# Designing a minibinder against a Corynebacterium acyltransferase

A surface that mixes charged side chains, small hydrophobic groups and accessible backbone poses a chemical problem: a binder must cover the nonpolar parts while compensating the polar groups it takes away from water. The site studied here, on a putative acyltransferase from Corynebacterium, was such a surface. The target sequence may represent a single domain of the protein.

Target: MKAPDVHLTGRALLNMVPQQVHALYKLRVDVFVNEQRAPFAEIDDIDAHPNTHHLLAYVHPGSGPDYPWGTADPGSPMRLVGTARVFGPAEAQHIGRVCVHPDMRGYGVARKLMDEALEVCRGRAVALDPTTQKAIVKLDAQTYLTDFYQSYGFETVGEEFEVEGVPHVEMHLQLQ

Starting binder, 79 residues: GLSEEDKEKIIKTLEEVLNRLSDDEPDQKEAVRKIIEMVKNGSDPKDIFEAARELYKNMSGDQQYDLQKVLLLLAKGMQ

Structure prediction before any mutation:
């Protein structure tokens, strides 16, 4: 089976059309609520903040045997298969809501999303101060994902904590 | 200093940004063209960076995302 081309873009929620918002929230609800049963408020006001940048990973599902990646989103030639968000002040940004549709796991989509999220973080940091400012990138990782984030240079900070019974740890990356 | 490879990447990215801007954004289009010209003319990378940074600050978050690769390449060339 051929790996599909993954197309990344980024948008503030304000600049999405309704069908894009629908696809984003359907993906996040399907993964975090329906599959993982995560007990957290999934949709929050951070999503709507004008500085929150939503990364969107798309594939073309196609109609031939070389593109068997499901069906396109309603009203679109493409299918949203992954997302992440970057938010917070330029010197202390957060990455969160990283998820990949189950059909696309194992094809490097989460790594592409993380690579791009870190580029957003670095771009915002150098725009603030190109000469001296280092940025910290923060996330609260479910503990089963710490090895994944450590591969990017994130380090755990403090002790594990539970959010609604799910173990987490805060992780930081100092950008260069 | 910017390598010739990095100059080519910056110009290509800025041309893509320019093509995505609407005709209703003439001031932004002109600013992008000026930065392209500065790169082609071999302006000091610090001067190019400051022009690109000012454009970035005045763009929407989506447009900032499109421009971030240019800022990162320019910051590299300032070292």
């Amino acid at each position: 089976m051929k790996a599909p081309d993954v197309h990344l873009t980024g948008r503030a929620l304000l600049n999405m059309v309704p069908q894009q918002v629908h696809a984003l929230y359907k993906l996040r609800v399907d993964v975090f609520v329906n599959e993982q049963r995560a007990p957290f408020a999934e949709i929050d006001d951070i999503d709507a903040h004008p500085n929150t940048h939503h990364l969107l990973a798309y594939v073309h599902p196609g109609s031939g045997p070389d593109y068997p990646w499901g069906t396109a989103d309603p009203g679109s030639p493409m299918r949203l298969v992954g997302t992440a968000r970057v938010f917070g002040p330029a010197e202390a940004q957060h990455i969160g809501r990283v998820c990949v549709h189950p059909d696309m796991r194992g094809y490097g989509v989460a790594r592409k999303l993380m690579d791009e999220a870190l580029e957003v973080c670095r771009g915002r940091a150098v725009a603030l101060d190109p000469t001296t400012q280092k940025a910290i990138v923060k996330l609260d990782a479910q503990t089963y994902l710490t090895d994944f984030y450590q591969s990017y240079g994130f380090e755990t900070v403090g002790e594990e904590f539970e959010v609604e019974g799910v173990p987490h740890v805060e992780m930081h990356l100092q950008l260069q | 200093g910017l390598s010739e490879e990095d100059k080519e990447k910056i110009i290509k990215t800025l041309e893509e940004v320019l093509n995505r801007l609407s005709d209703d954004e003439p001031d932004q289009k002109e600013a992008v063209r000026k930065i392209i010209e500065m790169v082609k003319n071999g302006s000091d990378p610090k001067d190019i960076f400051e022009a690109a940074r000012e454009l970035y600050k005045n763009m929407s978050g989506d447009q900032q995302y499109d421009l971030q690769k240019v800022l990162l390449l320019l910051a590299k060339g300032m070292q």

All structures and changes in binding described here were computed, and none was measured.

The binder initially engaged the target through its third and fourth helices. Helix 3 lay against the target's Val126, Ala127, Leu128 and Pro130. Helix 4 reached from the target's Arg11 and Asn15, across strand residues including His53, to the helical stretch from Glu116 to Val126. Each variant was made from the running best and compared with it.

## Variant 1: Y65E

The binder's Tyr65, in helix 4, packed against the target's Thr9, Gly10, His53, Leu55, Glu116 and Val120, and hydrogen-bonded to Glu116. With glutamate in its place, the design came out far behind in the prediction. No reliable binding pose emerged. The mutation probably removed a ring that bridged strands and helix, while bringing negative charge near the target's Glu116.

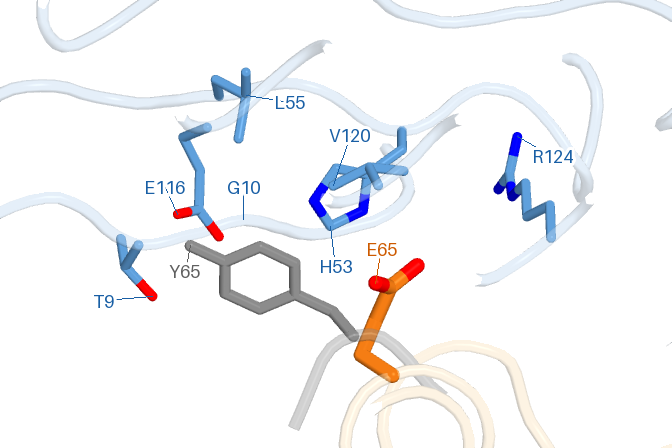
Y65E beside the target's Gly10, His53, Leu55, Glu116 and Val120, with the old side chain in gray, the new one in orange and target residues in blue. In every panel, a dashed line is a polar contact in that particular model; a bond that most other predictions lack is treated as absent in the text.

## Variant 2: D62E/Y65A

This variant shortened Tyr65 to alanine and lengthened Asp62, also in helix 4. The aspartate had touched the target's Arg11 and Asn15, forming a salt bridge to Arg11 and a hydrogen bond to the Ala12 backbone. The predicted effect was strongly negative, and the binder could not be placed with confidence. Either mutation might have been responsible.

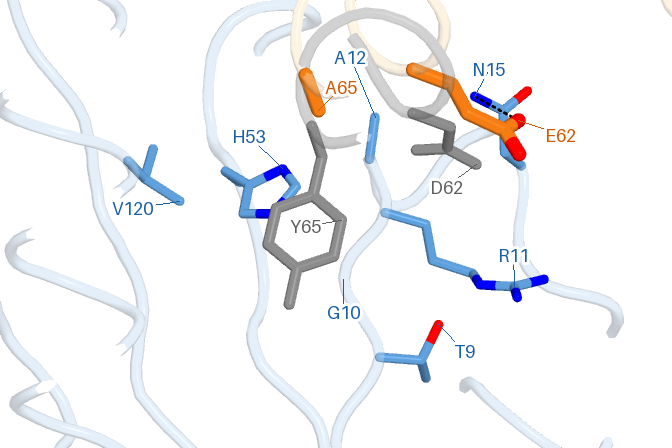
D62E/Y65A with the target's Gly10, Arg11, Ala12, Asn15, His53 and Val120.

## Variant 3: L72Q

Farther along helix 4, the binder's Leu72 rested on the target's Glu119, Arg122, Gly123 and Val126. Glutamine came out behind in the prediction and left the pose uncertain. Glycine's lack of a side chain and the methylene groups of its charged neighbours can offer a nonpolar surface, which a polar amide may have suited poorly.

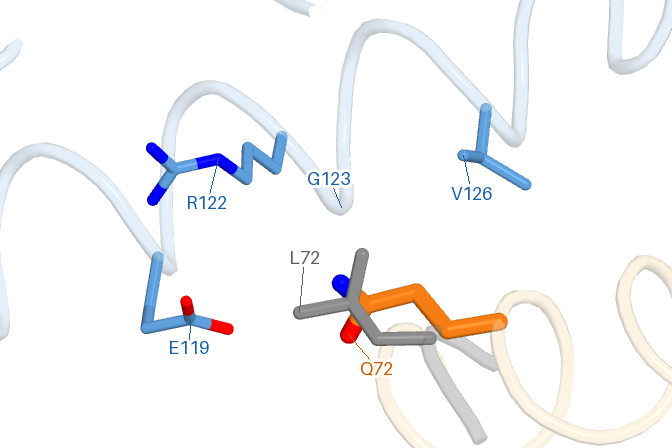
L72Q with the target's Glu119, Arg122, Gly123 and Val126.

## Variant 4: G61V

The binder's Gly61, in helix 4, only grazed the target's His53. Replacing it with valine had a large positive predicted effect. Val61 packed against the target's Ala12, Asn51 and His53, and the binder's Tyr56 gained a hydrogen bond to the target's Arg124 backbone. The branched side chain apparently filled space that glycine had left empty. This variant became the running best.

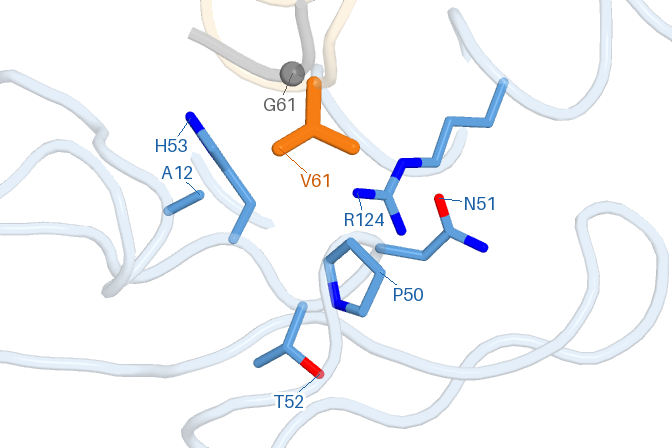
G61V with the target's Ala12, Pro50, Asn51, Thr52 and His53.

## Variant 5: L72Y

Tyrosine replaced Leu72 over the target's Glu119, Arg122, Gly123 and Val126. In the prediction, this variant fell far behind, with no dependable pose. A long, rigid ring may have been too bulky where the two helices approached each other.

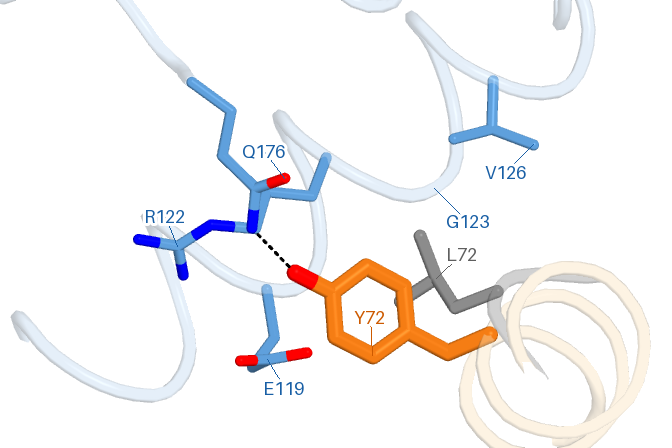
L72Y with the target's Glu119, Arg122, Gly123, Val126 and Gln176.

## Variant 6: L72D

The same leucine, covering the patch around the target's Gly123, was changed to aspartate. The predicted effect was large and negative, and the binder's placement was again unresolved. A carboxylate is costly to remove from water, and the target's Glu119 may have repelled it despite the nearby Arg122.

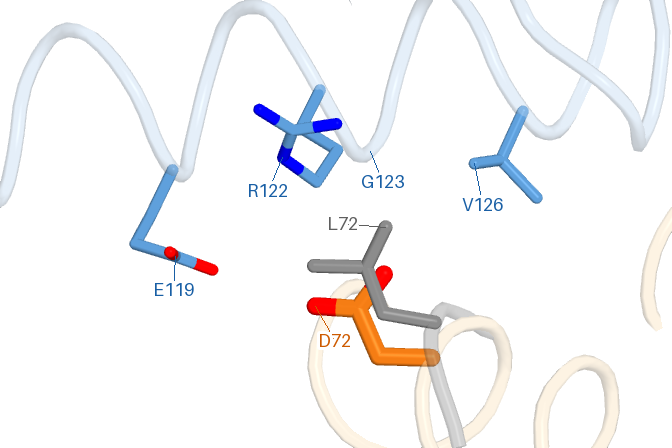
L72D with the target's Glu119, Arg122, Gly123 and Val126.

## Variant 7: L72I

Here Leu72 gave way to its isomer, isoleucine, against the same four target residues. The design came out ahead in the prediction. Ile72 kept contact with Glu119, Arg122 and Gly123, while the binder's Ala75 took up contact with Val126. The binder's Tyr56 lost its packing and hydrogen bond with the target's Arg124.

These exchanges did not clearly explain the gain, although the substitutions at position 72 together suggested a preference for a medium-sized aliphatic group. The running best now carried G61V/L72I.

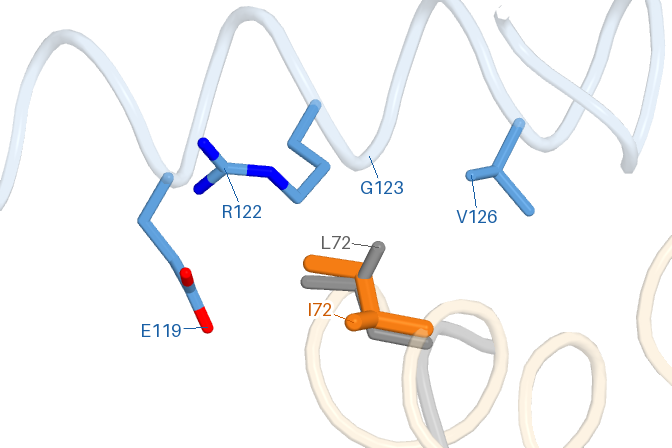
L72I with the target's Glu119, Arg122, Gly123 and Val126.

## Variant 8: F49I/Y65A

The binder's Phe49, in helix 3, lay on the target's Val126 and Pro130. It became isoleucine, while Tyr65, spanning the target's strands and helix, became alanine. Together they came out far behind in the prediction.

Ile49 retained both partners, but Ala65 merely brushed the target's His53, to which the binder's Asp62 also lost a hydrogen bond. The binder's Arg53 and Leu71 gained contact with the target's Pro130 and Val126, respectively. The missing tyrosine ring was the likelier cause, though neither mutation was isolated.

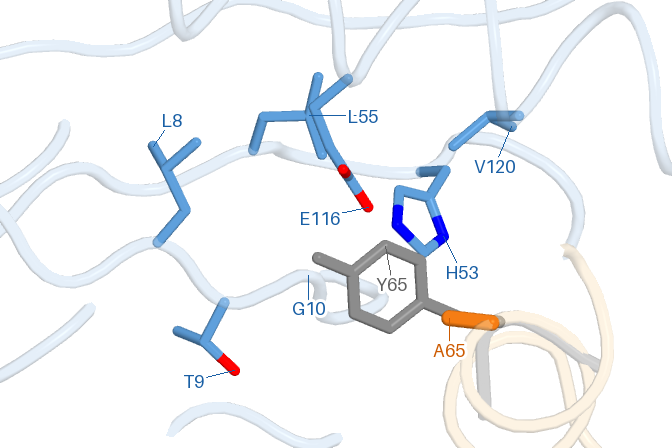
Y65A with the target's Thr9, Gly10, His53, Leu55, Glu116 and Val120.

## Variant 9: Y65E

Glutamate was tried in the G61V/L72I background, where Tyr65 still covered the same patch and hydrogen-bonded to the target's Glu116. The predicted effect was sharply negative.

This time a pose was available. Glu65 hydrogen-bonded to the target's Gly10 backbone but lost the ring's packing and sat near the like charge of Glu116. The binder's Asp62 lost its bond to His53 and regained a salt bridge to Arg11, while the binder's Gln68 bonded to Glu116. The added polar contacts apparently could not offset lost packing and repulsion.

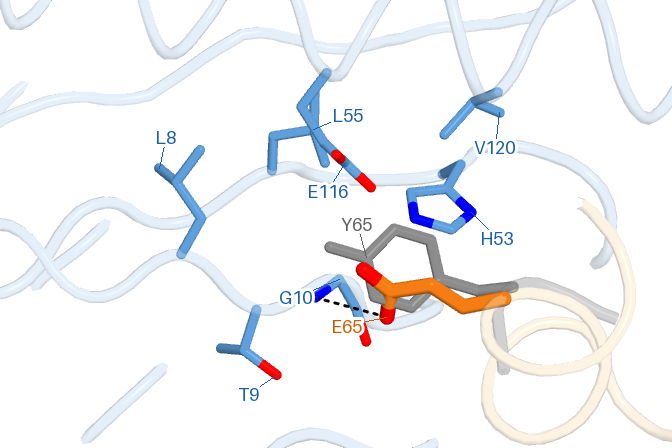
Y65E with the target's Leu8, Thr9, Gly10, His53, Leu55, Glu116 and Val120.

## Variant 10: E5R/Y65E

Glu5, in the binder's first helix, had no lasting contact with the target. Its change to arginine accompanied the replacement of the extensively packed Tyr65 by glutamate. The pair finished far behind in the prediction and yielded no trustworthy pose. Y65E alone had already incurred a large penalty, so the contribution of E5R remained unknown.

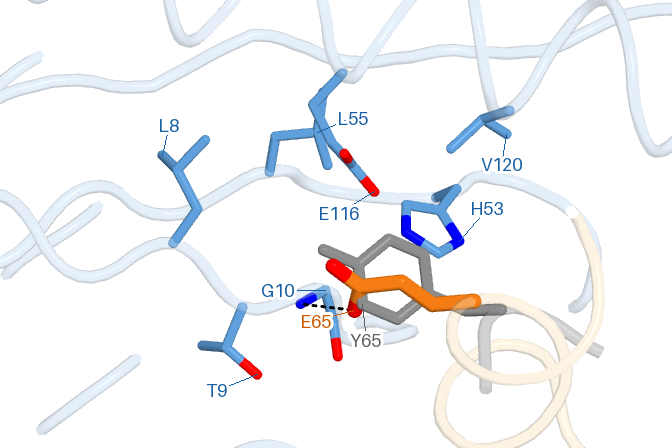
Y65E with the target's Gly10, His53, Leu55, Glu116 and Val120.

## Variant 11: K69R

The binder's Lys69, in helix 4, formed a salt bridge with the target's Glu119. Arginine came out about level in the prediction. It kept the bridge, suggesting that either cation served, and the running best retained lysine.

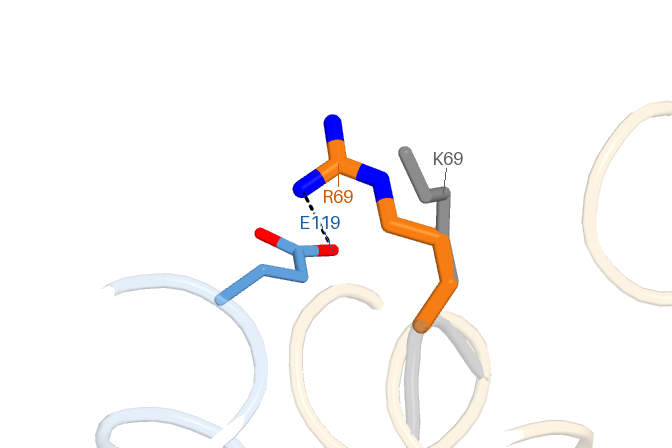
K69R with the target's Glu119.

## Variant 12: K57Y/S60D

Neither the binder's Lys57, in helix 3, nor Ser60, in the following loop, touched the target consistently. Changing them to tyrosine and aspartate had a positive predicted effect.

Tyr57 packed on the target's Ala127 and hydrogen-bonded to the backbone of Ala127 and Leu128. Asp60 only skimmed the target's Asn15, and the binder's Ala75 lost contact with Val126. Tyrosine, offering both a ring and a hydroxyl to the end of the target helix, seemed the likelier contributor, but the mutations were not tested separately. Both joined the running best.

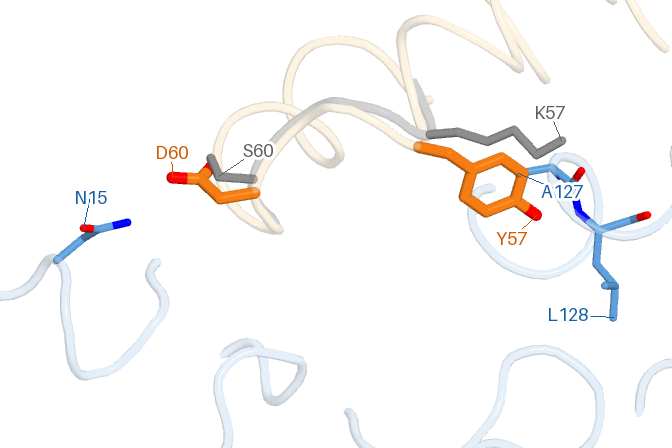
K57Y/S60D with the target's Asn15, Ala127 and Leu128.

## Variant 13: E15N

The binder's Glu15, in helix 1, made no regular contact with the target. The predicted effect of asparagine was roughly neutral. It likewise found no steady partner, which probably explained the result, and the mutation was not kept.

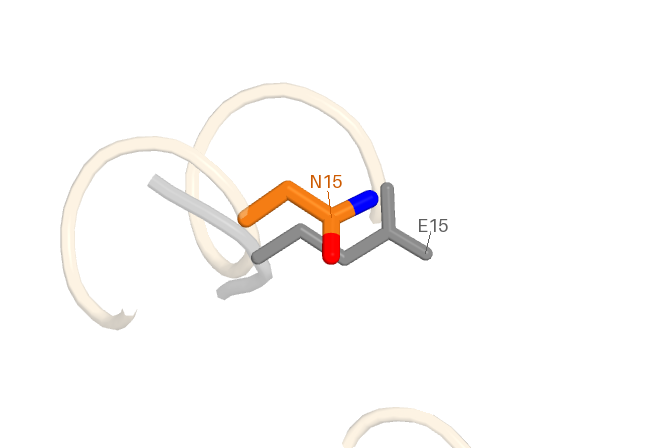
E15N, with no target residue near enough to be drawn.

## Variant 14: Y65E

In the updated running best, Tyr65 packed on the target's Gly10, His53, Leu55, Glu116 and Val120 and still hydrogen-bonded to Glu116. Glutamate put the design far behind in the prediction.

Glu65 touched His53 and bonded to the Gly10 backbone, but again lay close to Glu116. The binder's Asp62 lost its bond to His53, and Ile72 lost contact with the target's Glu119. Gains elsewhere had apparently not made the ring dispensable.

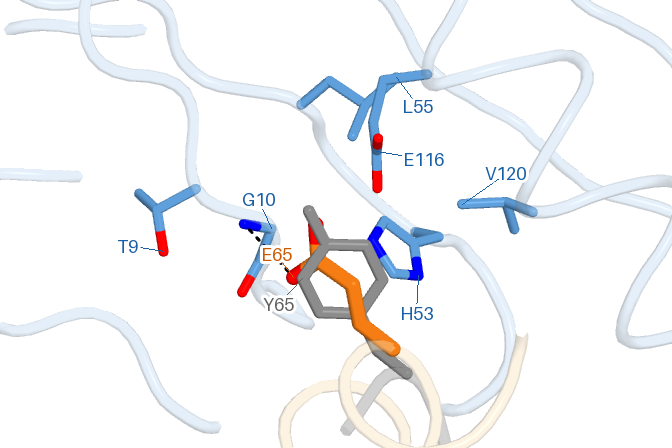
Y65E with the target's Thr9, Gly10, His53, Leu55, Glu116 and Val120.

## Variant 15: D62E

The binder's Asp62 now packed on the target's Arg11 and Asn15 and hydrogen-bonded to Asn15, His53 and the Ala12 backbone. Lengthening it to glutamate had a strongly negative predicted effect.

Glu62 kept most of these contacts and added a salt bridge to Arg11, but lost the His53 bond. The extra methylene may have displaced the carboxylate from a closely fitted network, though the contacts only partly explained so large a penalty.

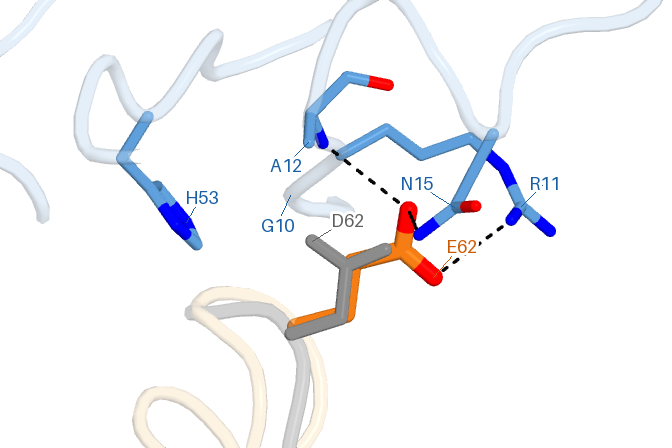
D62E with the target's Gly10, Arg11, Ala12, Asn15 and His53.

## The resulting design

The overall best was variant 12, carrying K57Y/S60D/G61V/L72I. It came out far ahead of the starting binder in the prediction, with a confidently modelled interface.

Final sequence: GLSEEDKEKIIKTLEEVLNRLSDDEPDQKEAVRKIIEMVKNGSDPKDIFEAARELYYNMDVDQQYDLQKVLILLAKGMQ

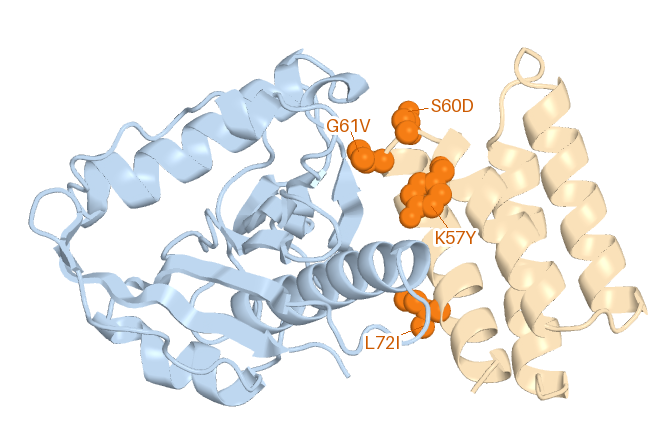
The final complex, with the target in pale blue, the binder in pale orange and side chains that differ from the start as orange spheres.

## What this target wants from a binder

The predictions favored an interface built around binder helix 4. They preferred tyrosine at position 65, packing across the target's strands and helix and hydrogen-bonding to Glu116. Nearby, they favored valine over glycine at 61, against the target's Ala12, Asn51 and His53, and the short aspartate at 62, bonding to Ala12, Asn15 and His53. Position 72 did best with a medium-sized aliphatic side chain over the target's Gly123, especially isoleucine, while position 69 accepted lysine or arginine.

In helix 3, the favored design kept Phe49 on the target's Val126 and Pro130, with the binder's Arg53 and Tyr57 bonding to the backbone of Ala127 and Leu128. Support for Tyr57 came only in combination with Asp60.

The predictions argued against glutamate at 62 or 65 and against glutamine, aspartate or tyrosine at 72. Both variants with alanine at 65 also fared very poorly, although each carried another mutation. Overall, the predictions favored side chains whose size and shape fitted the surface, and an added salt bridge did not make up for a poorer fit.